# Side-chain replacements in a minibinder against TsaB

The starting design is a helical minibinder of 89 residues. Its target is TsaB, a tRNA threonylcarbamoyladenosine biosynthesis protein from Gammaproteobacteria.

Target sequence: MSGERILAIDTATEGCSAALLIGEEIVEQFEVTPRGHTQRILPMVDQLLAEAECTLQQLDAIAFDRGPGSFTGLRITAGVVQGLAYGAERPVIPVSSLAALASAHFQQHGVANILSGIDARMGELYWGAFCIDEQGIPQLQGAECVAAVDSLPLPPSVAGTWNGVGSGWGSDGEALQTRFGASVRQTDADALPHAREVARLAVHDLLQGKVLAAEEAQPIYLRNNVVHQKR

Starting binder sequence: DIIKEIKKAIEELIEKAKGDTNGIFKFAEVVVKLNIKFLEFLGLDEDEVDEKMTREQMKKLEEIFEEFDEAQKELYKELREENKEEKKQ

Predicted starting complex, target first:
Amino acid sequence: MSGERILAIDTATEGCSAALLIGEEIVEQFEVTPRGHTQRILPMVDQLLAEAECTLQQLDAIAFDRGPGSFTGLRITAGVVQGLAYGAERPVIPVSSLAALASAHFQQHGVANILSGIDARMGELYWGAFCIDEQGIPQLQGAECVAAVDSLPLPPSVAGTWNGVGSGWGSDGEALQTRFGASVRQTDADALPHAREVARLAVHDLLQGKVLAAEEAQPIYLRNNVVHQKR
Amino acid sequence: DIIKEIKKAIEELIEKAKGDTNGIFKFAEVVVKLNIKFLEFLGLDEDEVDEKMTREQMKKLEEIFEEFDEAQKELYKELREENKEEKKQ
Repeated sequence: MSGERILAIDTATEGCSAALLIGEEIVEQFEVTPRGHTQRILPMVDQLLAEAECTLQQLDAIAFDRGPGSFTGLRITAGVVQGLAYGAERPVIPVSSLAALASAHFQQHGVANILSGIDARMGELYWGAFCIDEQGIPQLQGAECVAAVDSLPLPPSVAGTWNGVGSGWGSDGEALQTRFGASVRQTDADALPHAREVARLAVHDLLQGKVLAAEEAQPIYLRNNVVHQKR
Repeated sequence: DIIKEIKKAIEELIEKAKGDTNGIFKFAEVVVKLNIKFLEFLGLDEDEVDEKMTREQMKKLEEIFEEFDEAQKELYKELREENKEEKKQ
């Protein structure tokens, strides 16, 4: 369906971005900033809306990167999205940072089997295996996890070869190559999640009615997933 | 009692933000700043949290913020119920 209007927010990593999707077009502002997210993200949103002559109330939803990622970055995203969505009375759509990485790689290279890994510090990675379906949507294989390389689940062998994306392929690149190298063809350790991909993936959930209330715009903490089952 | 003070601050800011787009942006800005200010209250800054905490410290911090999130959810529910009653009048 044409005419969907989605604002997307991503401050889960050192990338700081906002994107406005209107129909088939997505306009994004993106910058890398280690500690500037709080000063940059709302001006980005304001400028995107102004240039598109779009108000917050005209949005169908506000999408956001719900993690995994940096703790403070995720709190910034949650606060922005809760405030904007509650005030504008619009629903929210959470998107995985790992899925956003996979989506971007597919859009750039056409490779459908992607191992997303983000450096989680402490000798661990945030991790997910994705197979891109016929609609261009990353399909998570198994579950997202946080673990050391030696404890990561093996990807489905029937999918063939994989590409690796995300900072985990830099921080633990040698260990990942040792464990998965026979199955991994190329890697991009510099890839960061982008609000552009958050918006792109959110369209599919919007069309299915998979939306949440503003106060449910909260990060997912993979280290606490078992103990804190959220609905 | 820290959760109670945060709730009170959020209620005051929502009242100030009602009515227009500029108010909505200001409300969002304040919600973001409350998250950072709460870290500062705990004696932490962004670099310390993102670069220096151990696994155990981070898990504890995440638990504290899950309680913060539950308090916020309850506040938003209360505000929606109050808005329904005001619109009936």

All structures and binding outcomes here are computed rather than measured.

The binder lays helix 2 along a largely nonpolar stretch of the target that includes L42, L56, G79, G83 and L84. Helix 3 meets target F71, T72 and R121, while helix 4 runs past target F71, R75, Y86 and E215. Each variant is compared with the baseline, the best design up to that point. All numbered positions and replacements are the binder's.

## I to F at position 36

Q: What does an aromatic ring do at this helix 2 position?

A: The replacement is predicted to be beneficial. Binder I36 has no stable contact, whereas F36 rests against target T72 and I76. The longer ring probably covers nonpolar surface that isoleucine cannot reach. Binder Y76 also gains contact with target Q82. This variant becomes the baseline.

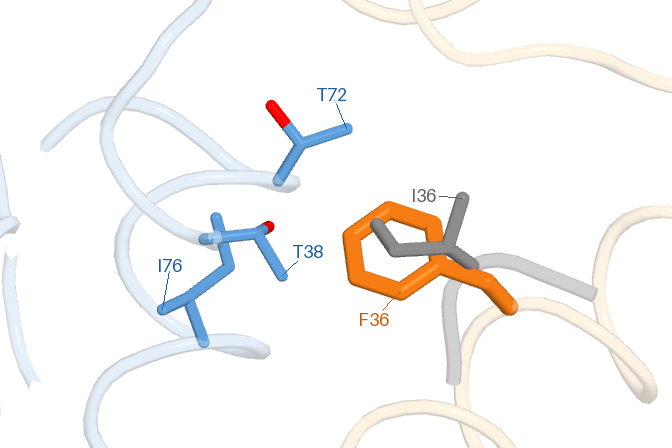
I to F at position 36 beside target T38, T72 and I76, with the old side chain gray, the new one orange and the target's residues blue. In every panel, a dashed line is a polar contact in that particular model; a bond that most other predictions lack is treated as absent in the text.

## F to I at position 25, L to F at 61, R to L at 80

Q: How do these nonpolar replacements in helices 2 and 4 fare?

A: They are predicted to be strongly deleterious, so the baseline stands. Binder F25 spans target L42, V45, D46, L56 and L84, but I25 reaches only L42 and D46. Binder F61 only grazes target F71, which leucine sits against. Binder L80 still meets target Y86 but cannot form arginine's salt bridge to target E215. Lost packing and lost charge pairing may both contribute.

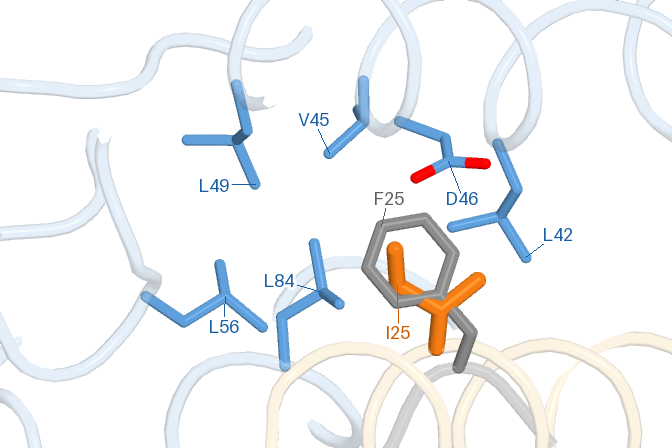
F to I at position 25, with target L42, V45, D46, L56 and L84.

## K to L at position 18, Y to F at 76

Q: What follows from a leucine in the first loop and one less hydroxyl on helix 4?

A: The pair is predicted to be neutral and is not kept. Binder L18 just brushes target G87, where lysine has no lasting contact. Binder F76 loses tyrosine's hydrogen bond to target Q82 but stays against Q82, Y86 and E215. The ring may matter more than the hydroxyl, although new polar contacts elsewhere could mask a cost.

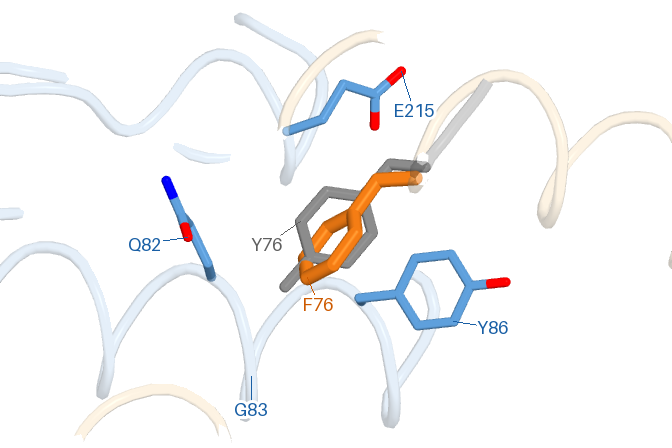
Y to F at position 76, with target Q82, Y86 and E215.

## R to K at position 80

Q: What happens when one positive side chain replaces another on helix 4?

A: This exchange is predicted to be neutral. Like arginine, binder K80 lies against target Y86 and forms a salt bridge with target E215, so either cation seems to serve here. The baseline keeps R80.

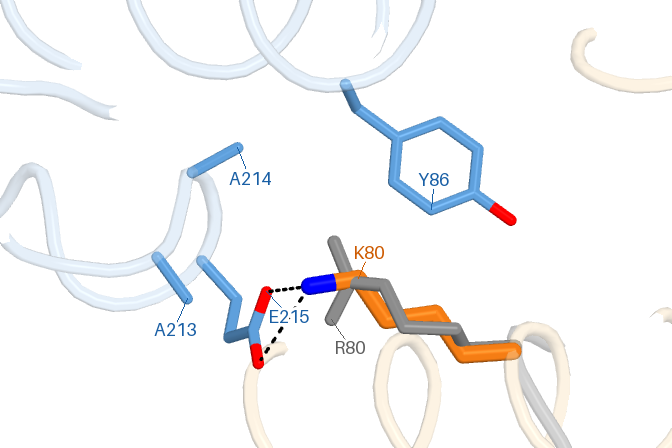
R to K at position 80, with target Y86 and E215.

## A to Q at position 28, R to D at 55

Q: How does a longer side chain on helix 2 combine with a charge reversal on helix 4?

A: The combination is predicted to be deleterious and is dropped. Binder Q28 keeps alanine's neighbors, target L42, G83 and L84, but brings a polar amide into a snug, nonpolar site. Binder R55 pairs with target E124 while sitting near target R223; D55 instead pairs with R223 and faces the like charge of E124. Since that trades one charge conflict for another, Q28 is a plausible but unproven cause.

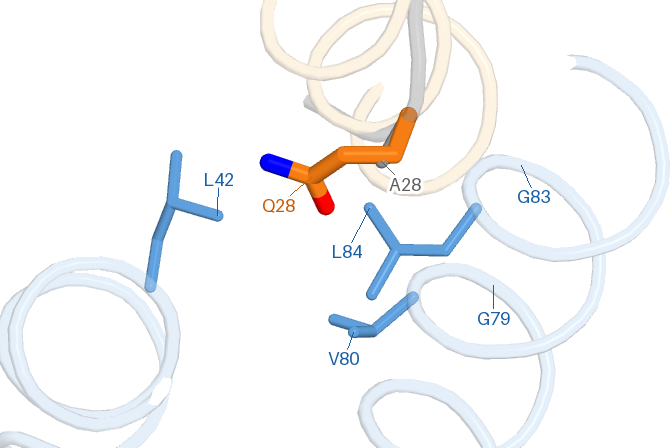
A to Q at position 28, with target L42, V80, G83 and L84.

## F to I at position 27, N to R at 83, K to R at 87

Q: What comes of a smaller side chain on helix 2 and two arginines late in helix 4?

A: Together they are predicted to be beneficial, and all three enter the baseline. Binder I27 keeps phenylalanine's contact with target G83 but gives up target Y86. Where binder N83 only skims Y86, R83 lies against it, hydrogen bonds to its backbone and forms a salt bridge with target E89. Binder R87 also pairs with E89, whereas K87 has no regular partner. These long cations plausibly extend the interface, though no single replacement can be credited.

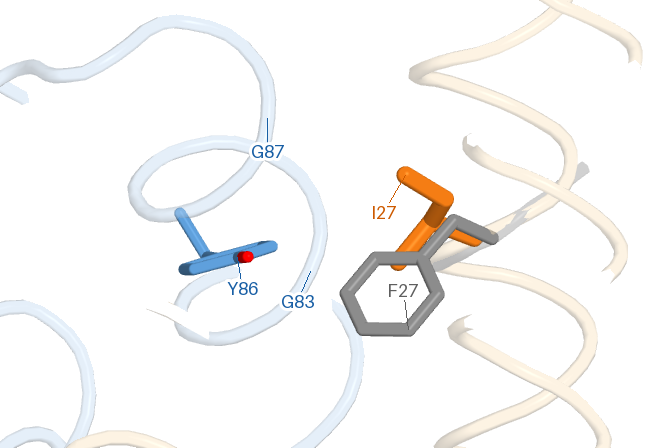
F to I at position 27, with target G83, Y86 and G87.

## I to V at position 27, F to A at 65

Q: What is the effect of shortening side chains on helices 2 and 4?

A: The shortening is predicted to be deleterious, leaving the baseline unchanged. Binder V27 hardly reaches target G83, which isoleucine covers. Binder F65 lies against target F71 and R75; A65 touches F71 and Y221 but leaves R75. A methyl group fills far less space than a ring, so looser packing at either site could explain the result.

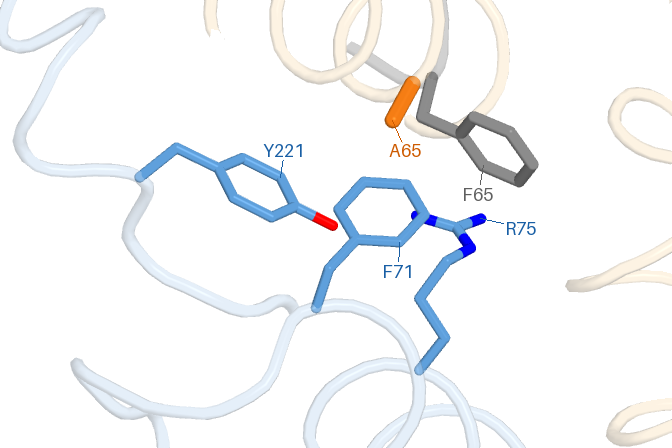
F to A at position 65, with target F71, R75 and Y221.

## K to E at position 59

Q: What does reversing this charge early in helix 4 do?

A: The reversal is predicted to be neutral and is not adopted. Binder K59 grazes target R223 and N224. Binder E59 settles against R223 without forming a salt bridge, which may be why the opposite charges bring no advantage.

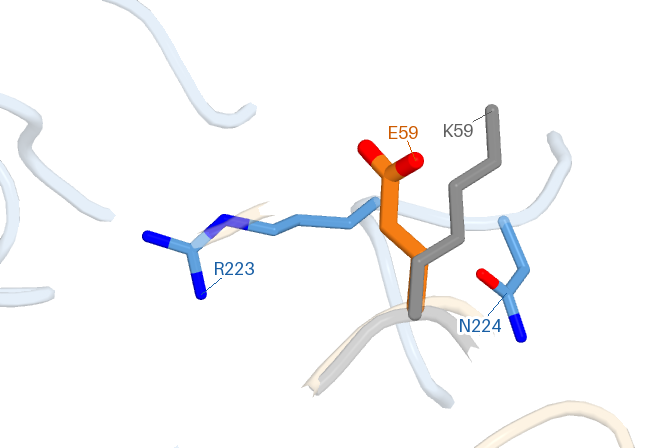
K to E at position 59, with target R223 and N224.

## K to E at position 73

Q: What about the same reversal midway along helix 4?

A: It too is predicted to be neutral, so K73 stays. Binder K73 rests on target E215 and Q218. Glutamate remains against E215, hydrogen bonds to Q218 and forms a salt bridge with target R231, while binder D69 loses its backbone hydrogen bond to Q218. The gains and the loss may cancel.

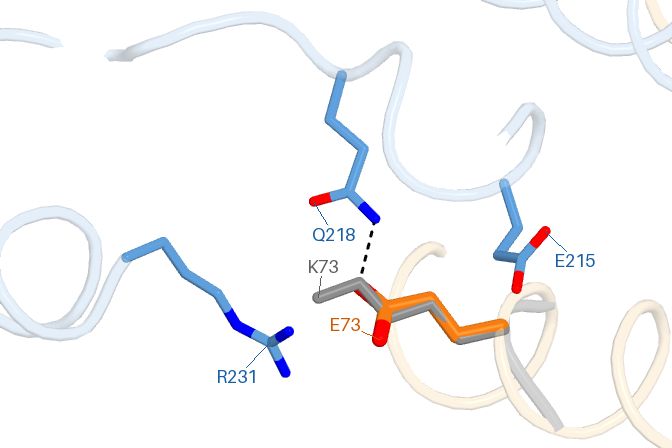
K to E at position 73, with target E215, Q218 and R231.

## I to W at position 24, E to V at 62

Q: How do a large ring on helix 2 and a valine on helix 4 perform?

A: This variant is predicted to be deleterious and is set aside. Binder W24 keeps isoleucine's contacts with target L56, G87 and A88, but exchanges L84 for Q57. Binder V62 retains glutamate's contacts with target F71 and Y221 and adds N224. Binder G19, I27 and E29 also lose contacts, suggesting that the bulky ring may disturb the seating of helix 2.

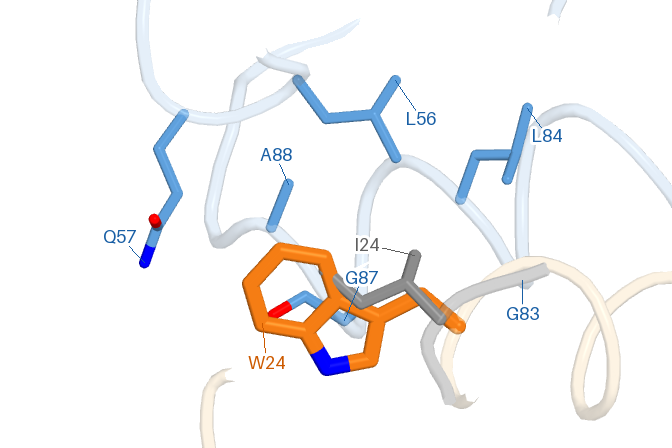
I to W at position 24, with target L56, Q57, L84, G87 and A88.

## D to K at position 20, E to K at 63

Q: What results when acids in the first loop and helix 4 become lysines?

A: The result is predicted to be beneficial, and both lysines join the baseline. Local contacts do not explain it: neither residue at position 20 engages the target, and both at 63 only skim target N224. Elsewhere, binder K73 gains a salt bridge to target E216 and binder R83 a hydrogen bond to the backbone of target G87, while binder E46 loses one to target T72. A more positive binder may suit this acid-rich target.

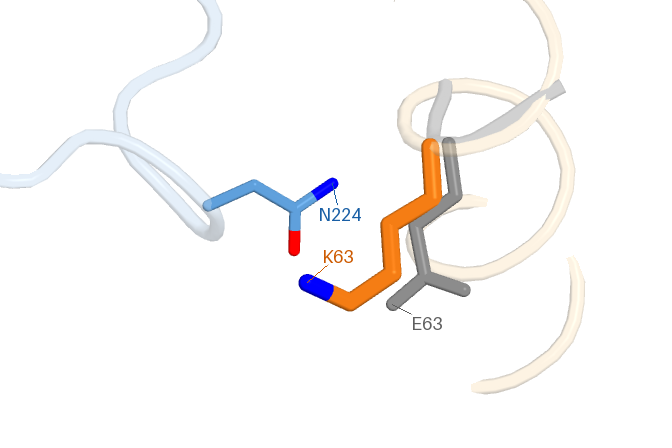
E to K at position 63, with target N224.

## K to E at position 59, on the current baseline

Q: How does this reversal behave with K20 and K63 present?

A: Again it is predicted to be neutral, and K59 is retained. Lysine and glutamate both lie against target R223 without a salt bridge, so this site seems indifferent to which charge it carries.

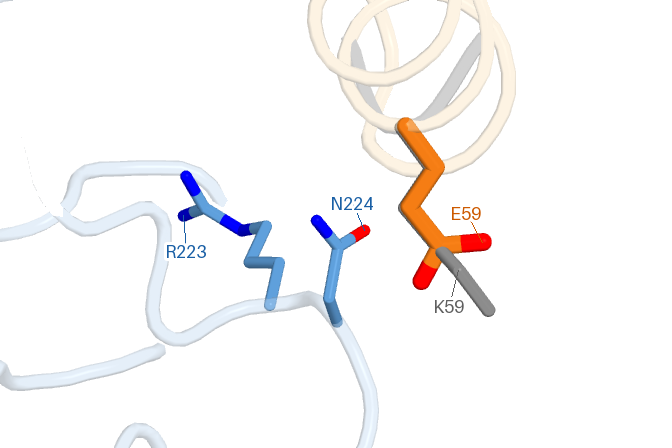
K to E at position 59 on the current baseline, with target R223 and N224.

## E to T at position 51, R to K at 80

Q: What does a threonine on helix 3 do alongside a lysine on helix 4?

A: The two are predicted to be deleterious and are discarded. Binder E51 makes a backbone hydrogen bond with target R121, which T51 only brushes. Binder K80 preserves the salt bridge to target E215 and adds contact with target Y86, but binder I10, Q72 and K73 lose interactions. Because K80 alone is predicted to be neutral on an earlier baseline, suspicion leans toward T51, a branched residue that suits helices poorly.

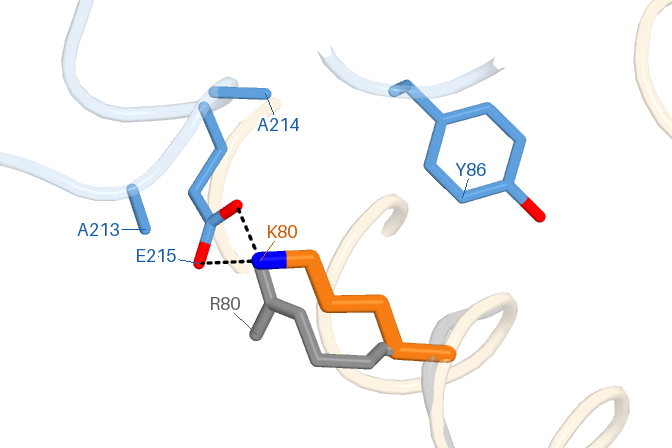
R to K at position 80 on the current baseline, with target Y86 and E215.

## L to I at position 39, E to T at 51, E to I at 66

Q: How do beta-branched residues fare across helices 2, 3 and 4?

A: The set is predicted to be deleterious, and the baseline holds. Binder I39 sits against target F71, which leucine only grazes, and binder I66 adds target N224 to glutamate's contact with Y221. Binder T51 keeps the backbone hydrogen bond to target R121 this time, so losing that bond cannot explain both T51 variants. Branching may strain the helices, and binder K73 and R83 lose their bonds to target E216 and G87, respectively.

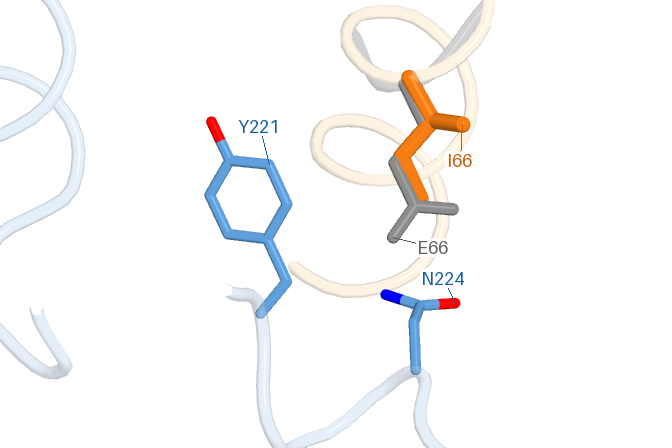
E to I at position 66, with target Y221 and N224.

## T to K at position 21, K to N at 26

Q: What is the effect of these polar replacements early in helix 2?

A: They are predicted to be deleterious and are not carried forward. Binder T21 lightly touches target D46 and L56, whereas K21 has no stable contact, nor does either residue at 26. Such small local changes explain little. The effect may be indirect, since binder I10, G19 and Q72 lose their links to target Y86, Q57 and Q82, respectively.

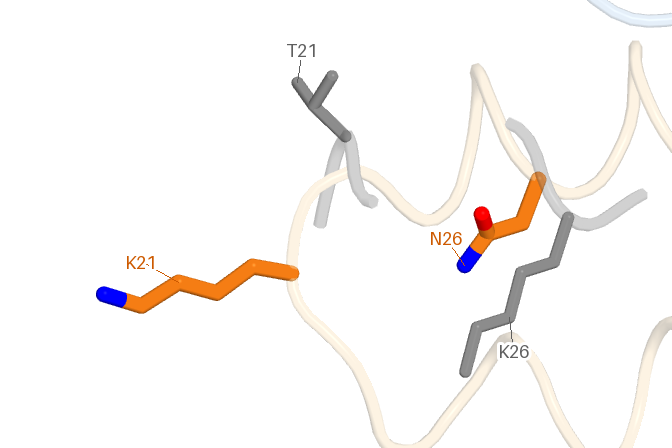
T to K at position 21 and K to N at 26, with the old binder laid onto the new pose and no target residue close enough to draw.

## K to E at positions 59 and 73, R to K at 80

Q: What happens when these helix 4 replacements are combined?

A: The trio is predicted to be deleterious and is rejected, although each alone is predicted to be neutral on this or an earlier baseline. Binder E59 still meets target R223, and binder K80 still pairs with target E215. Binder E73 hydrogen bonds to target Q218 but forfeits lysine's salt bridge to target E216, a bridge absent from the baseline of its solo test. That loss, or the added negative charge, may account for the difference.

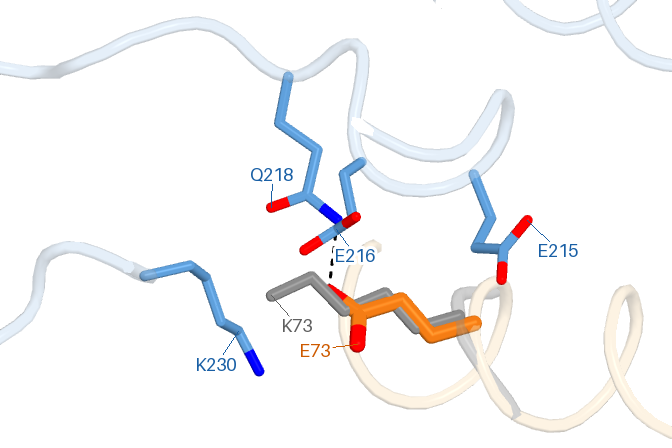
K to E at position 73 on the current baseline, with target E215, E216 and Q218.

## The final design

The best design carries D to K at position 20, F to I at 27, I to F at 36, E to K at 63, N to R at 83 and K to R at 87. It is predicted to be a large improvement on the start, with a confidently modelled interface.

Final binder sequence: DIIKEIKKAIEELIEKAKGKTNGIFKIAEVVVKLNFKFLEFLGLDEDEVDEKMTREQMKKLEKIFEEFDEAQKELYKELREERKEERKQ

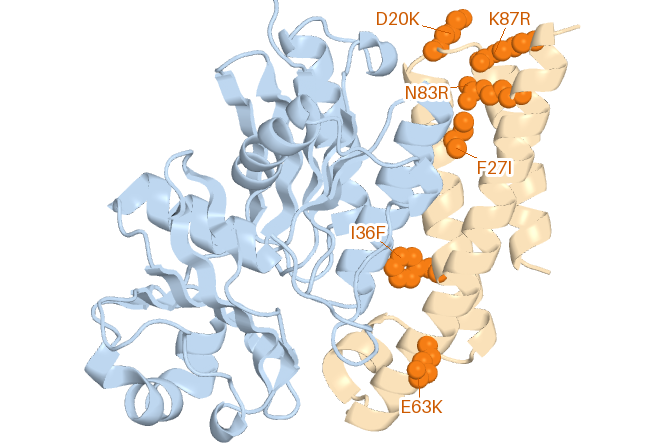
The whole final complex, with the target pale blue, the binder pale orange and the side chains that differ from the start as orange spheres.

## What this target wants from a binder

The predictions favor a closely fitted, nonpolar helix 2. Binder F36, covering target T72 and I76, is the only gain traced to a single replacement. Grouped variants support an aromatic at 25 for the patch around target L42 and L84, isoleucine at 24 and 27, and a small residue at 28. On helix 4, they support L61 and F65 against target F71, with a ring at 76 beside target Y86.

Around that core, the predictions favor cations facing the target's acids: position 55 for E124, 73 for E216, 80 for E215, and 83 and 87 for E89. Lysines at 20 and 63 are favored as a pair, while 59 tolerates either charge. Binder D50, N35 and D69 supply polar contacts to target T72 and R75, though they remain untested.

The predictions argue against shrinking the aromatics at 25 and 65, enlarging 24 or 28, placing threonine at 51, changing T21 and K26 together, and accumulating acids on helix 4. Each caution comes from replacements made in combination, so none is established for one position alone.